# Reading a PAAR protein's surface, one antibody mutation at a time

The target is a PAAR repeat-containing protein from Mangrovibacter, one of a family known for capping the spike of bacterial type VI secretion systems. The site poses a mixed chemical problem. One edge is a basic stretch near the N-terminus, rich in arginine. Beside it lies a greasy patch that includes an exposed tryptophan, and next to that a loop of glycine, tyrosine and proline offers backbone as much as side chain. A binder has to satisfy charge, grease and bare backbone at once.

The binder is an antibody Fv, a VH paired with a VL. Everything said here about binding comes from computed structures and computed outcomes, not from measurements. Residues are numbered sequentially along each chain, so the numbers differ from standard antibody schemes.

Target sequence: MIRQRVIRLGDKLSRGGSVTQASGALFGGIPVVLAGDQALCAIHGPTVVTEGYPGWIMNGRLVAVEQCHTQCGCSLISSLADAGVC

Starting binder: VH: QVQLVQSGAEVKKPGASVKVSCKASGYTFTSYTISWVRQAPGQGIEWMGWIIIRYGMTNYAQKVQGRVTMTTDRSTSTAYMDLRSLRSDDTAVYYCARGYFDEESFFFDGGSMDVWGQGTTVTVSS VL: DVVMTQSPLSLPVTLGQPASISCRSSQSLQYKDGGTYLNWFQQRPGQSPRRLIYKVSNRDSGVPDRFSGSGSGTDFTLKISRVEAEDVGFYYCMQNLYIPFTFGGGTKVEIK

Here is the predicted structure of the unmutated complex.
């Protein structure tokens, strides 16, 4: 089973900081992050999400998922729980 | 027994619209996606788009963007595909197929197409 | 769009003998999650397609073990170890990594 957990507003960067802009639709009450959205890295300062999952597009932009990167090289960490349900 | 049952065959003139239905049973409709594909006579299979049923979110193939609308009616567990401004090269068998969506983790495999409807023949002729 | 190329287009086989169908994609179907997004479908005469294999080599429930998938990157193979009469029909590979999702042109399997 493919598991592509989405990144939402406030989700963390691998070296600290968080995604500060989320232009996507609400999932669980929190907007989803798209490629091009802004983040703040604790080490590198302001940055942008540069990657997304090519199988899901919102508003012409790719949906950011786990392990997508920012311009500064950090990876994104999803806050969504792994349900483990199949 | 998971099942998708589609509406009957349609004959249309160029410029008309067609709306194909796909009724789901045997599973929780809102926990999945529905993809629509078509197969022209003697040709391969073309993906048209998909809908995430719970949120009503769609992705359409660019070739049909602007002419297609995919919707659902959750009370009847039915998905719909409306194709407008029909041309003769829209003549095909149209299929719905379900894909997986995990509501709790927001994790999905919407292009999986594990269960298919029986197909709906749409003929566009002048 | 990702182009999926199948060969052969027509595959006449003798009952009980193996069959092999090749599929090539115009770009890698491997994603950074470690998954490879290549699927195989069977369409028997007069029927809708049925998924046989997902993620290269995983058989769906109820698919006989004579069907197997293999490959990586851009090159993939579907094998039928011993062709039975019910295996007649068209076989399609499909990628579901990049929108729009795309299918190969199909391979017709028929009994000699």

In the starting model, VH W50, I52 and F108 gather around target W56, while VH D102 forms a salt bridge with target R3. VL K32 does the same with target E51, and the third VL loop runs along target P54 and G55. Each variant below changes the incumbent, meaning the best design so far.

## VH F107S

With F107S, in the third VH loop, this binder is predicted to grip the target worse. In the incumbent, F107 lies across target R3, Q4 and R5. The model does not settle where S107 sits, so its new contacts can't be read. A likely reason for the drop is size: serine has far less surface to lay over those long side chains. The incumbent stays.

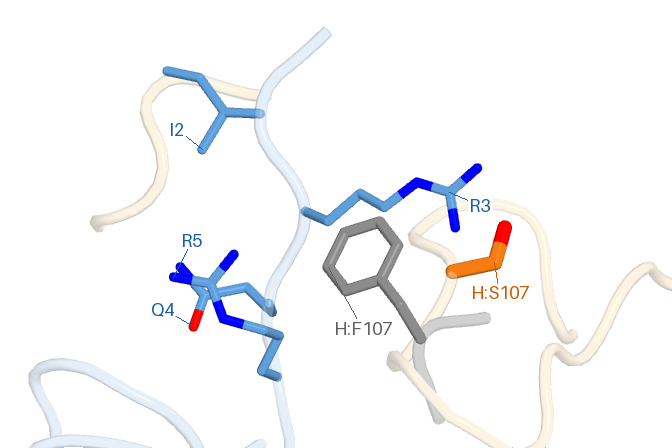
VH F107S beside target R3, Q4 and R5, with the old side chain in gray, the new one in orange and the target's residues in blue. Only one of the repeated predictions is pictured each time, with dashes for its possible hydrogen bonds; the text follows the consensus of the predictions, so the two can differ.

## VL G34D

If the binder undergoes G34D, in the first VL loop, its complex with the target is predicted to form more readily. G34 has no lasting contact with the target. D34 makes only light contact with target I2, R3 and Q4, but its neighbors change too: VL K32 now rests against target C68, and VL D33 hydrogen-bonds to target Q67. An acidic side chain probably suits this arginine-rich edge. The variant becomes the incumbent.

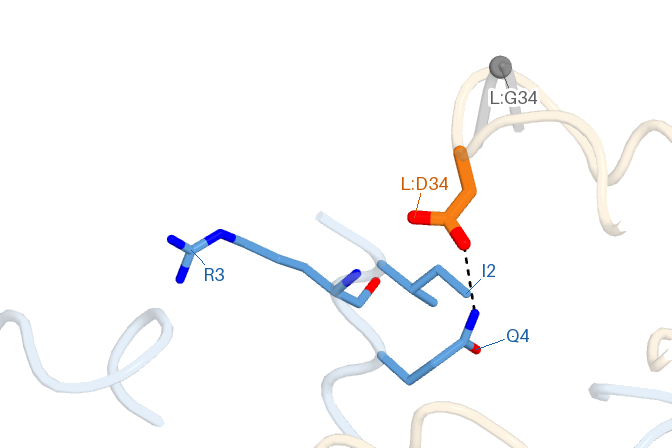
VL G34D near target I2, R3 and Q4.

## VH M57R

Probably, M57R, in the second VH loop, leaves the binder binding the target far less tightly, by prediction. M57 nestles among target F27, W56 and M58. R57 leaves all three and lies against target A25 instead. Nearby, VH F101 picks up target W56, while VH F107 loses target Q4. The likely problem is charge: arginine is a poor replacement for a nonpolar side chain in a greasy pocket. The incumbent stays.

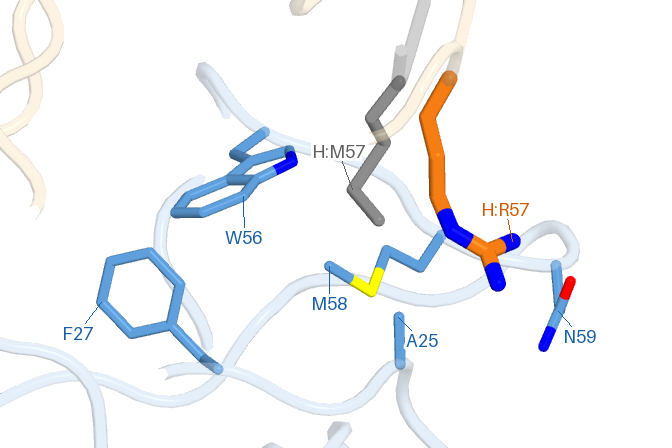
VH M57R among target F27, W56 and M58, with A25 nearby.

## VH E104V / VL F101P

With E104V in the third VH loop and F101P in the third VL loop, this binder is predicted to grip the target much worse. VH E104 only grazes target L80, whereas VL F101 sits firmly against target G55. Neither new side chain has a settled position in the model. Losing the phenylalanine's broad surface may matter more, but the two mutations arrive together and the result can't be divided between them. The incumbent stays.

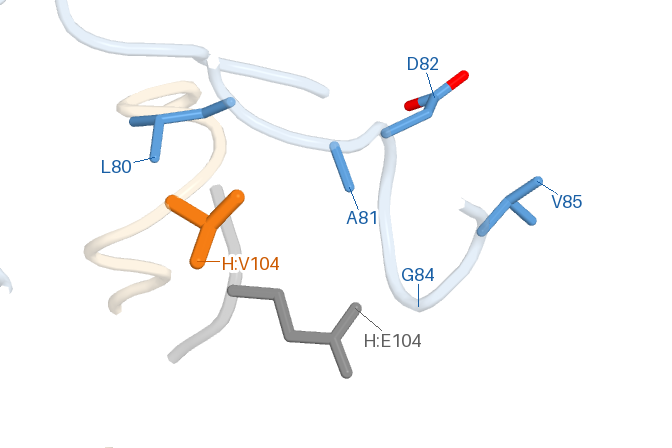
VH E104V near target L80, with the variant laid onto the earlier design's pose.

## VL L97W

If the binder undergoes L97W, in the third VL loop, its complex with the target is predicted to form far less readily. L97 rests against target Y53 and P54, and its backbone hydrogen-bonds to the backbone of target G55. The model can't place W97 with any certainty. Tryptophan is much bulkier than leucine, so crowding is a reasonable guess, though only a guess. The incumbent stays.

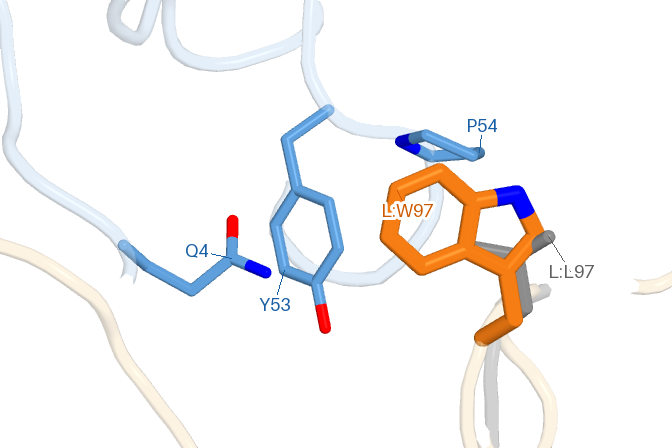
VL L97W beside target Y53 and P54, with the variant laid onto the earlier design's pose.

## VH W50T

Probably, W50T, in the second VH loop, leaves the binder binding the target far less tightly, by prediction. Both W50 and T50 touch target W56, but the whole pose shifts. VH M57 trades target F27 for V63, and the side chain of VH N59 swaps its hydrogen bond from the backbone of target I57 to that of P54. Threonine offers much less surface than tryptophan, which may be why the old arrangement doesn't hold. The incumbent stays.

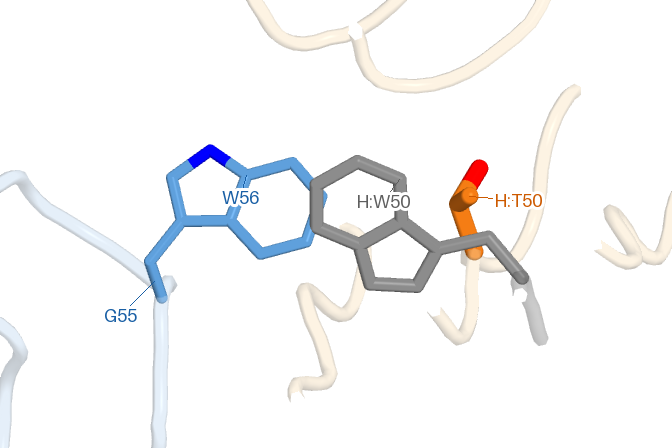
VH W50T against target W56, with G55 alongside.

## VH S105A / VL Y31I

With S105A in the third VH loop and Y31I in the first VL loop, this binder is predicted to grip the target much worse. VH S105 rests on target R5. VL Y31 does more: it lies against target Y53, P54 and V65, and its side chain hydrogen-bonds to the backbone of target G52. Neither replacement settles in the model. Isoleucine has no ring and can't make that hydrogen bond, a plausible cause, but the alanine may contribute too. The incumbent stays.

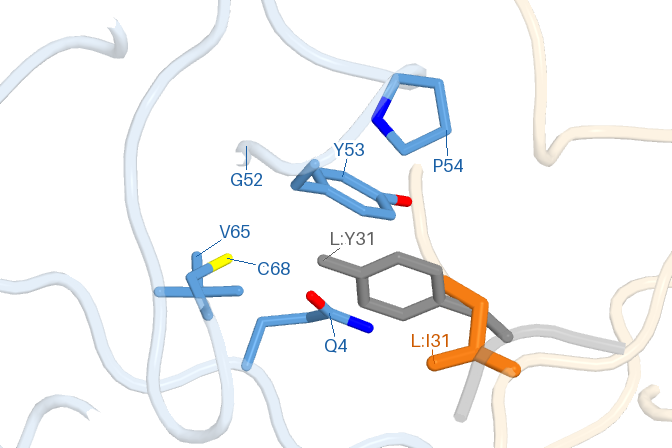
VL Y31I near target G52, Y53, P54 and V65, with the variant laid onto the earlier design's pose.

## VH G110F / VL Y31V

If the binder undergoes G110F in the third VH loop and Y31V in the first VL loop, its complex with the target is predicted to form far less readily. VH G110 merely brushes target Y53, while VL Y31 has the contacts just described. Again the model places neither new side chain with confidence. Valine, like isoleucine, lacks both the ring and the hydrogen-bonding group, yet a large phenylalanine in place of glycine could also do harm. The incumbent stays.

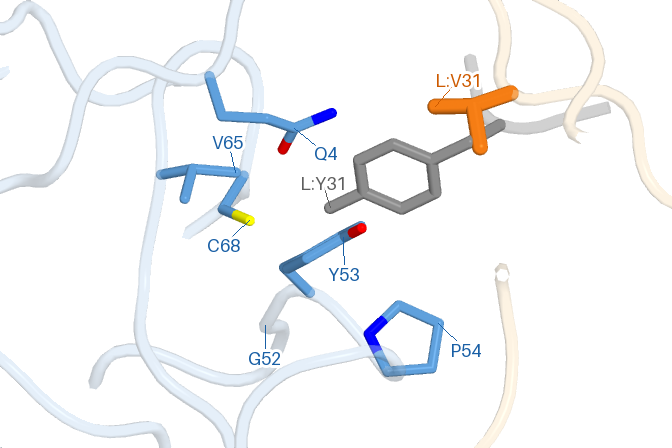
VL Y31V near target G52, Y53, P54 and V65, with the variant laid onto the earlier design's pose.

## VL D33I

Probably, D33I, in the first VL loop, leaves the binder binding the target less tightly, by prediction. D33 hydrogen-bonds to target Q67, whereas I33 only skims it. The inference is simple: a nonpolar side chain can't hydrogen-bond to a polar glutamine. The incumbent stays.

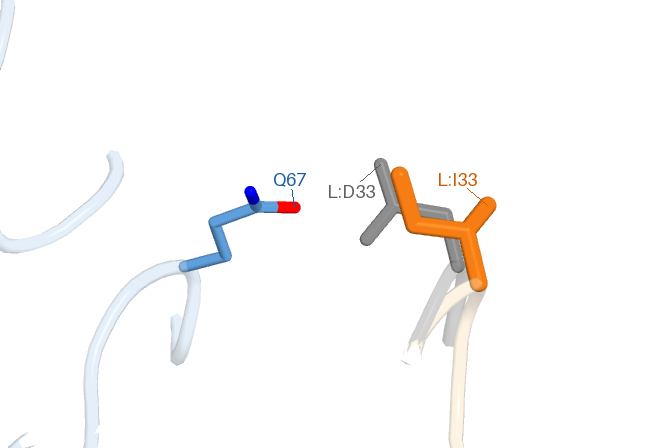
VL D33I facing target Q67.

## VH I53P / VL Y31W

With I53P in the second VH loop and Y31W in the first VL loop, this binder is predicted to grip the target better. Position 53 has no lasting target contact before or after. At VL position 31, the hydrogen bond to the backbone of target G52 goes, but W31 gains one to target Q4. It also spreads over Q4, G52, Y53, P54, V65 and C68, while VL K32 lets go of C68. The larger aromatic surface probably helps, though the proline's share is unknown. This pair becomes part of the incumbent.

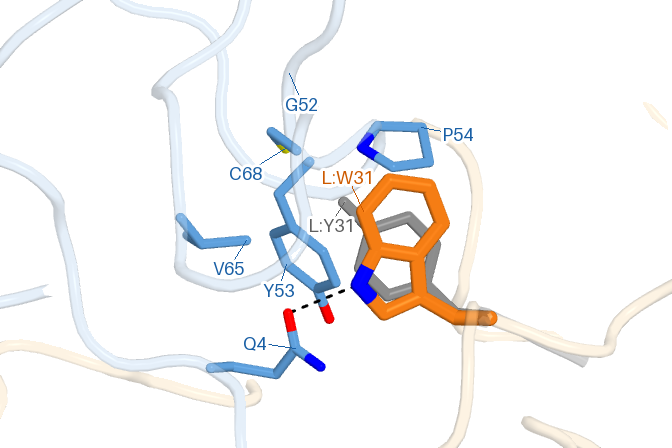
VL Y31W spread over target Q4, G52, Y53, P54, V65 and C68.

## VH S105F / VH F106N

If the binder undergoes S105F and F106N, neighbors in the third VH loop, its complex with the target is predicted to form less readily. S105 touches target R5 and pairs backbone to backbone with target V6; F105 just grazes R3. F106 fills a space among target V6, F27, G28 and L80, of which N106 keeps only L80, adding R5. VH M57 also loses F27, and VL D33 loses a salt bridge with R3. Polar asparagine is probably a poor match for that greasy space, but the mutations aren't separated. The incumbent stays.

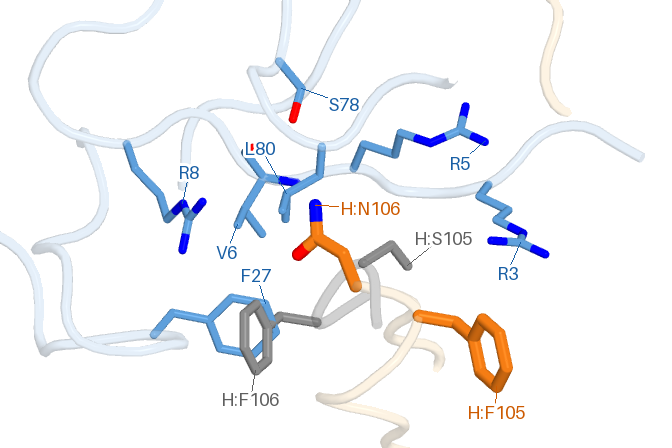
VH S105F and F106N around target R3, R5, V6, F27 and L80.

## VH I52P / VL Y37F

Probably, I52P in the second VH loop and Y37F in the first VL loop leave the binder binding the target less tightly, by prediction. VH I52 leans on target W56, a contact P52 doesn't keep. VL Y37 lies against target Y53, while F37 makes only passing contact with Q4 and Y53. VL D34 gains a hydrogen bond to target Q67, evidently not enough to compensate. Lost nonpolar contact with W56 may be the main cost, but this pair can't prove it. The incumbent stays.

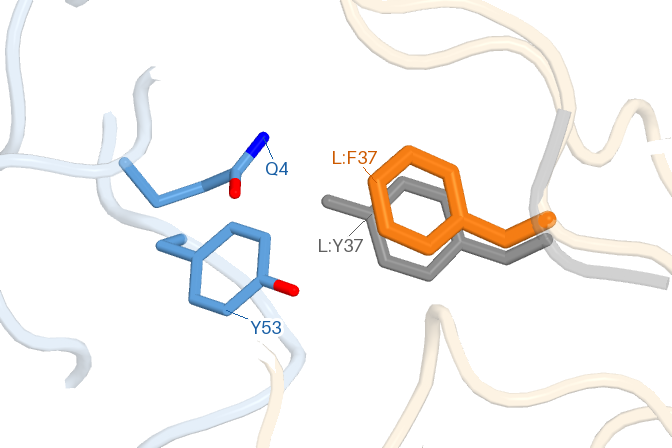
VL Y37F near target Q4 and Y53.

## VH F108L

With F108L, in the third VH loop, this binder is predicted to grip the target better. Both side chains rest against target W56, and the backbone of L108 also hydrogen-bonds to target Y53. Nearby, the side chain of VH S105 gains a hydrogen bond to the backbone of target Q4, while VL D33 gives up its salt bridge with R3. Leucine is smaller but still nonpolar, so it may simply fit better here. The variant becomes the incumbent.

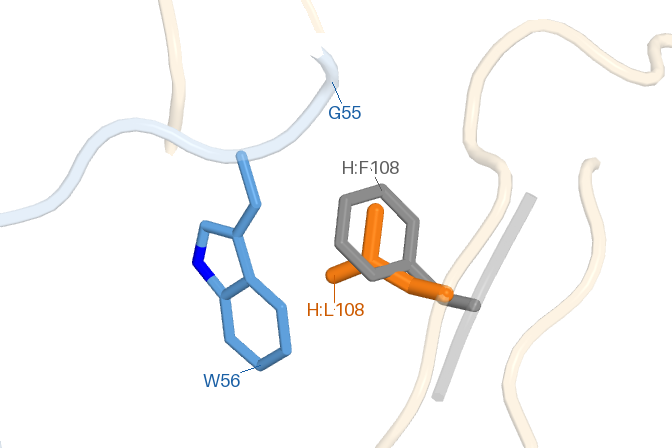
VH F108L against target W56, with G55 nearby.

## VH D109N / VL L97I

If the binder undergoes D109N in the third VH loop and L97I in the third VL loop, its complex with the target is predicted to form less readily. VH D109 only brushes target Y53, and N109 has no steady contact. VL I97 keeps everything L97 has: target Y53, P54 and the backbone pairing with G55. VH S105 loses its hydrogen bond to the backbone of Q4. Beyond that, the contacts don't explain the drop. The incumbent stays.

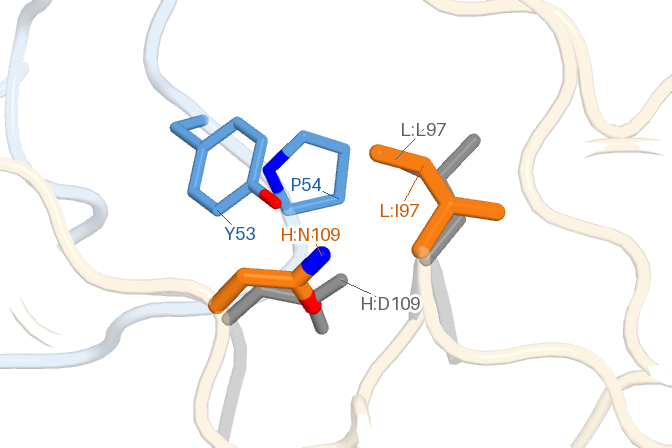
VH D109N and VL L97I near target Y53 and P54.

## VH F101P / VL D33N

Probably, F101P in the third VH loop and D33N in the first VL loop leave the binder binding the target far less tightly, by prediction. VH F101 grazes target F27; P101 has no steady contact. VL D33 lies against target Q67 and hydrogen-bonds to it through its backbone, but N33 only skims Q67 and I2. VL D34 and Y37 gain hydrogen bonds to Q4, while VH S105 loses its own and VH F106 loses V6 and G28. Losing the aspartate's negative charge beside a basic edge may hurt, but the proline is an equal suspect. The incumbent stays.

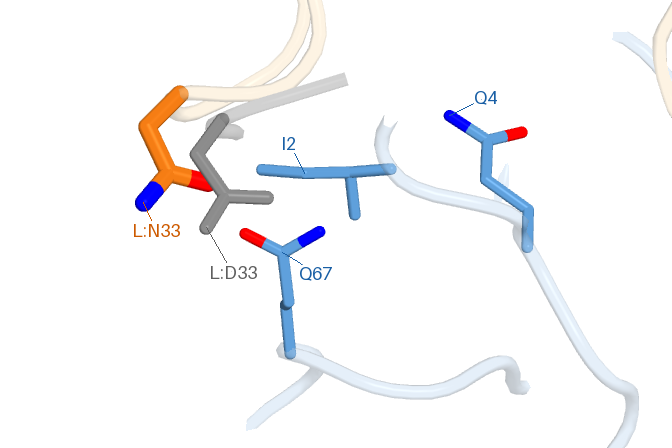
VL D33N near target I2, Q4 and Q67.

## The best design

The best design carries VL G34D, VH I53P, VL Y31W and VH F108L, and is predicted to be far better than the starting binder.

Best binder: VH: QVQLVQSGAEVKKPGASVKVSCKASGYTFTSYTISWVRQAPGQGIEWMGWIIPRYGMTNYAQKVQGRVTMTTDRSTSTAYMDLRSLRSDDTAVYYCARGYFDEESFFLDGGSMDVWGQGTTVTVSS VL: DVVMTQSPLSLPVTLGQPASISCRSSQSLQWKDDGTYLNWFQQRPGQSPRRLIYKVSNRDSGVPDRFSGSGSGTDFTLKISRVEAEDVGFYYCMQNLYIPFTFGGGTKVEIK

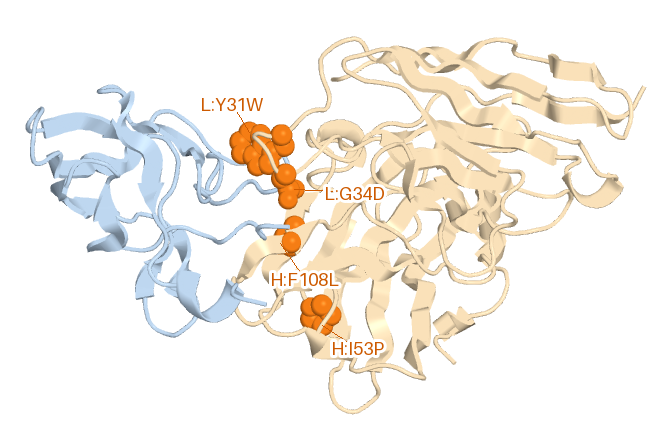
The whole complex, with the target in pale blue, the binder in pale orange and the side chains that differ from the start as orange spheres.

## What this target wants from a binder

Around target W56, the predictions favor nonpolar side chains of the right size. VH W50 should stay large and aromatic, and VH M57 should stay uncharged. Leucine is favored over phenylalanine at VH 108. VH I52 looks worth keeping, though its only test came paired.

Over the basic edge, VH F107 is favored over serine. VH D102 keeps its salt bridge with R3 in the best model, but no variant tests it. In the first VL loop, aspartate is favored over glycine at 34 and over isoleucine at 33; asparagine at 33 also fared badly, but alongside another change. VL 31 appears to want a broad aromatic ring that can hydrogen-bond, with tryptophan doing best, though every test there came with a partner.

Along the loop of Y53, P54 and G55, VL L97 is best left alone: tryptophan is strongly disfavored, and isoleucine fared worse in a pair. VH S105 and F106 also look best unchanged, with the same doubt. What to avoid, then, is charge in the greasy pocket, shrinking the large aromatics at VH 50 and 107, and extra bulk at VL 97.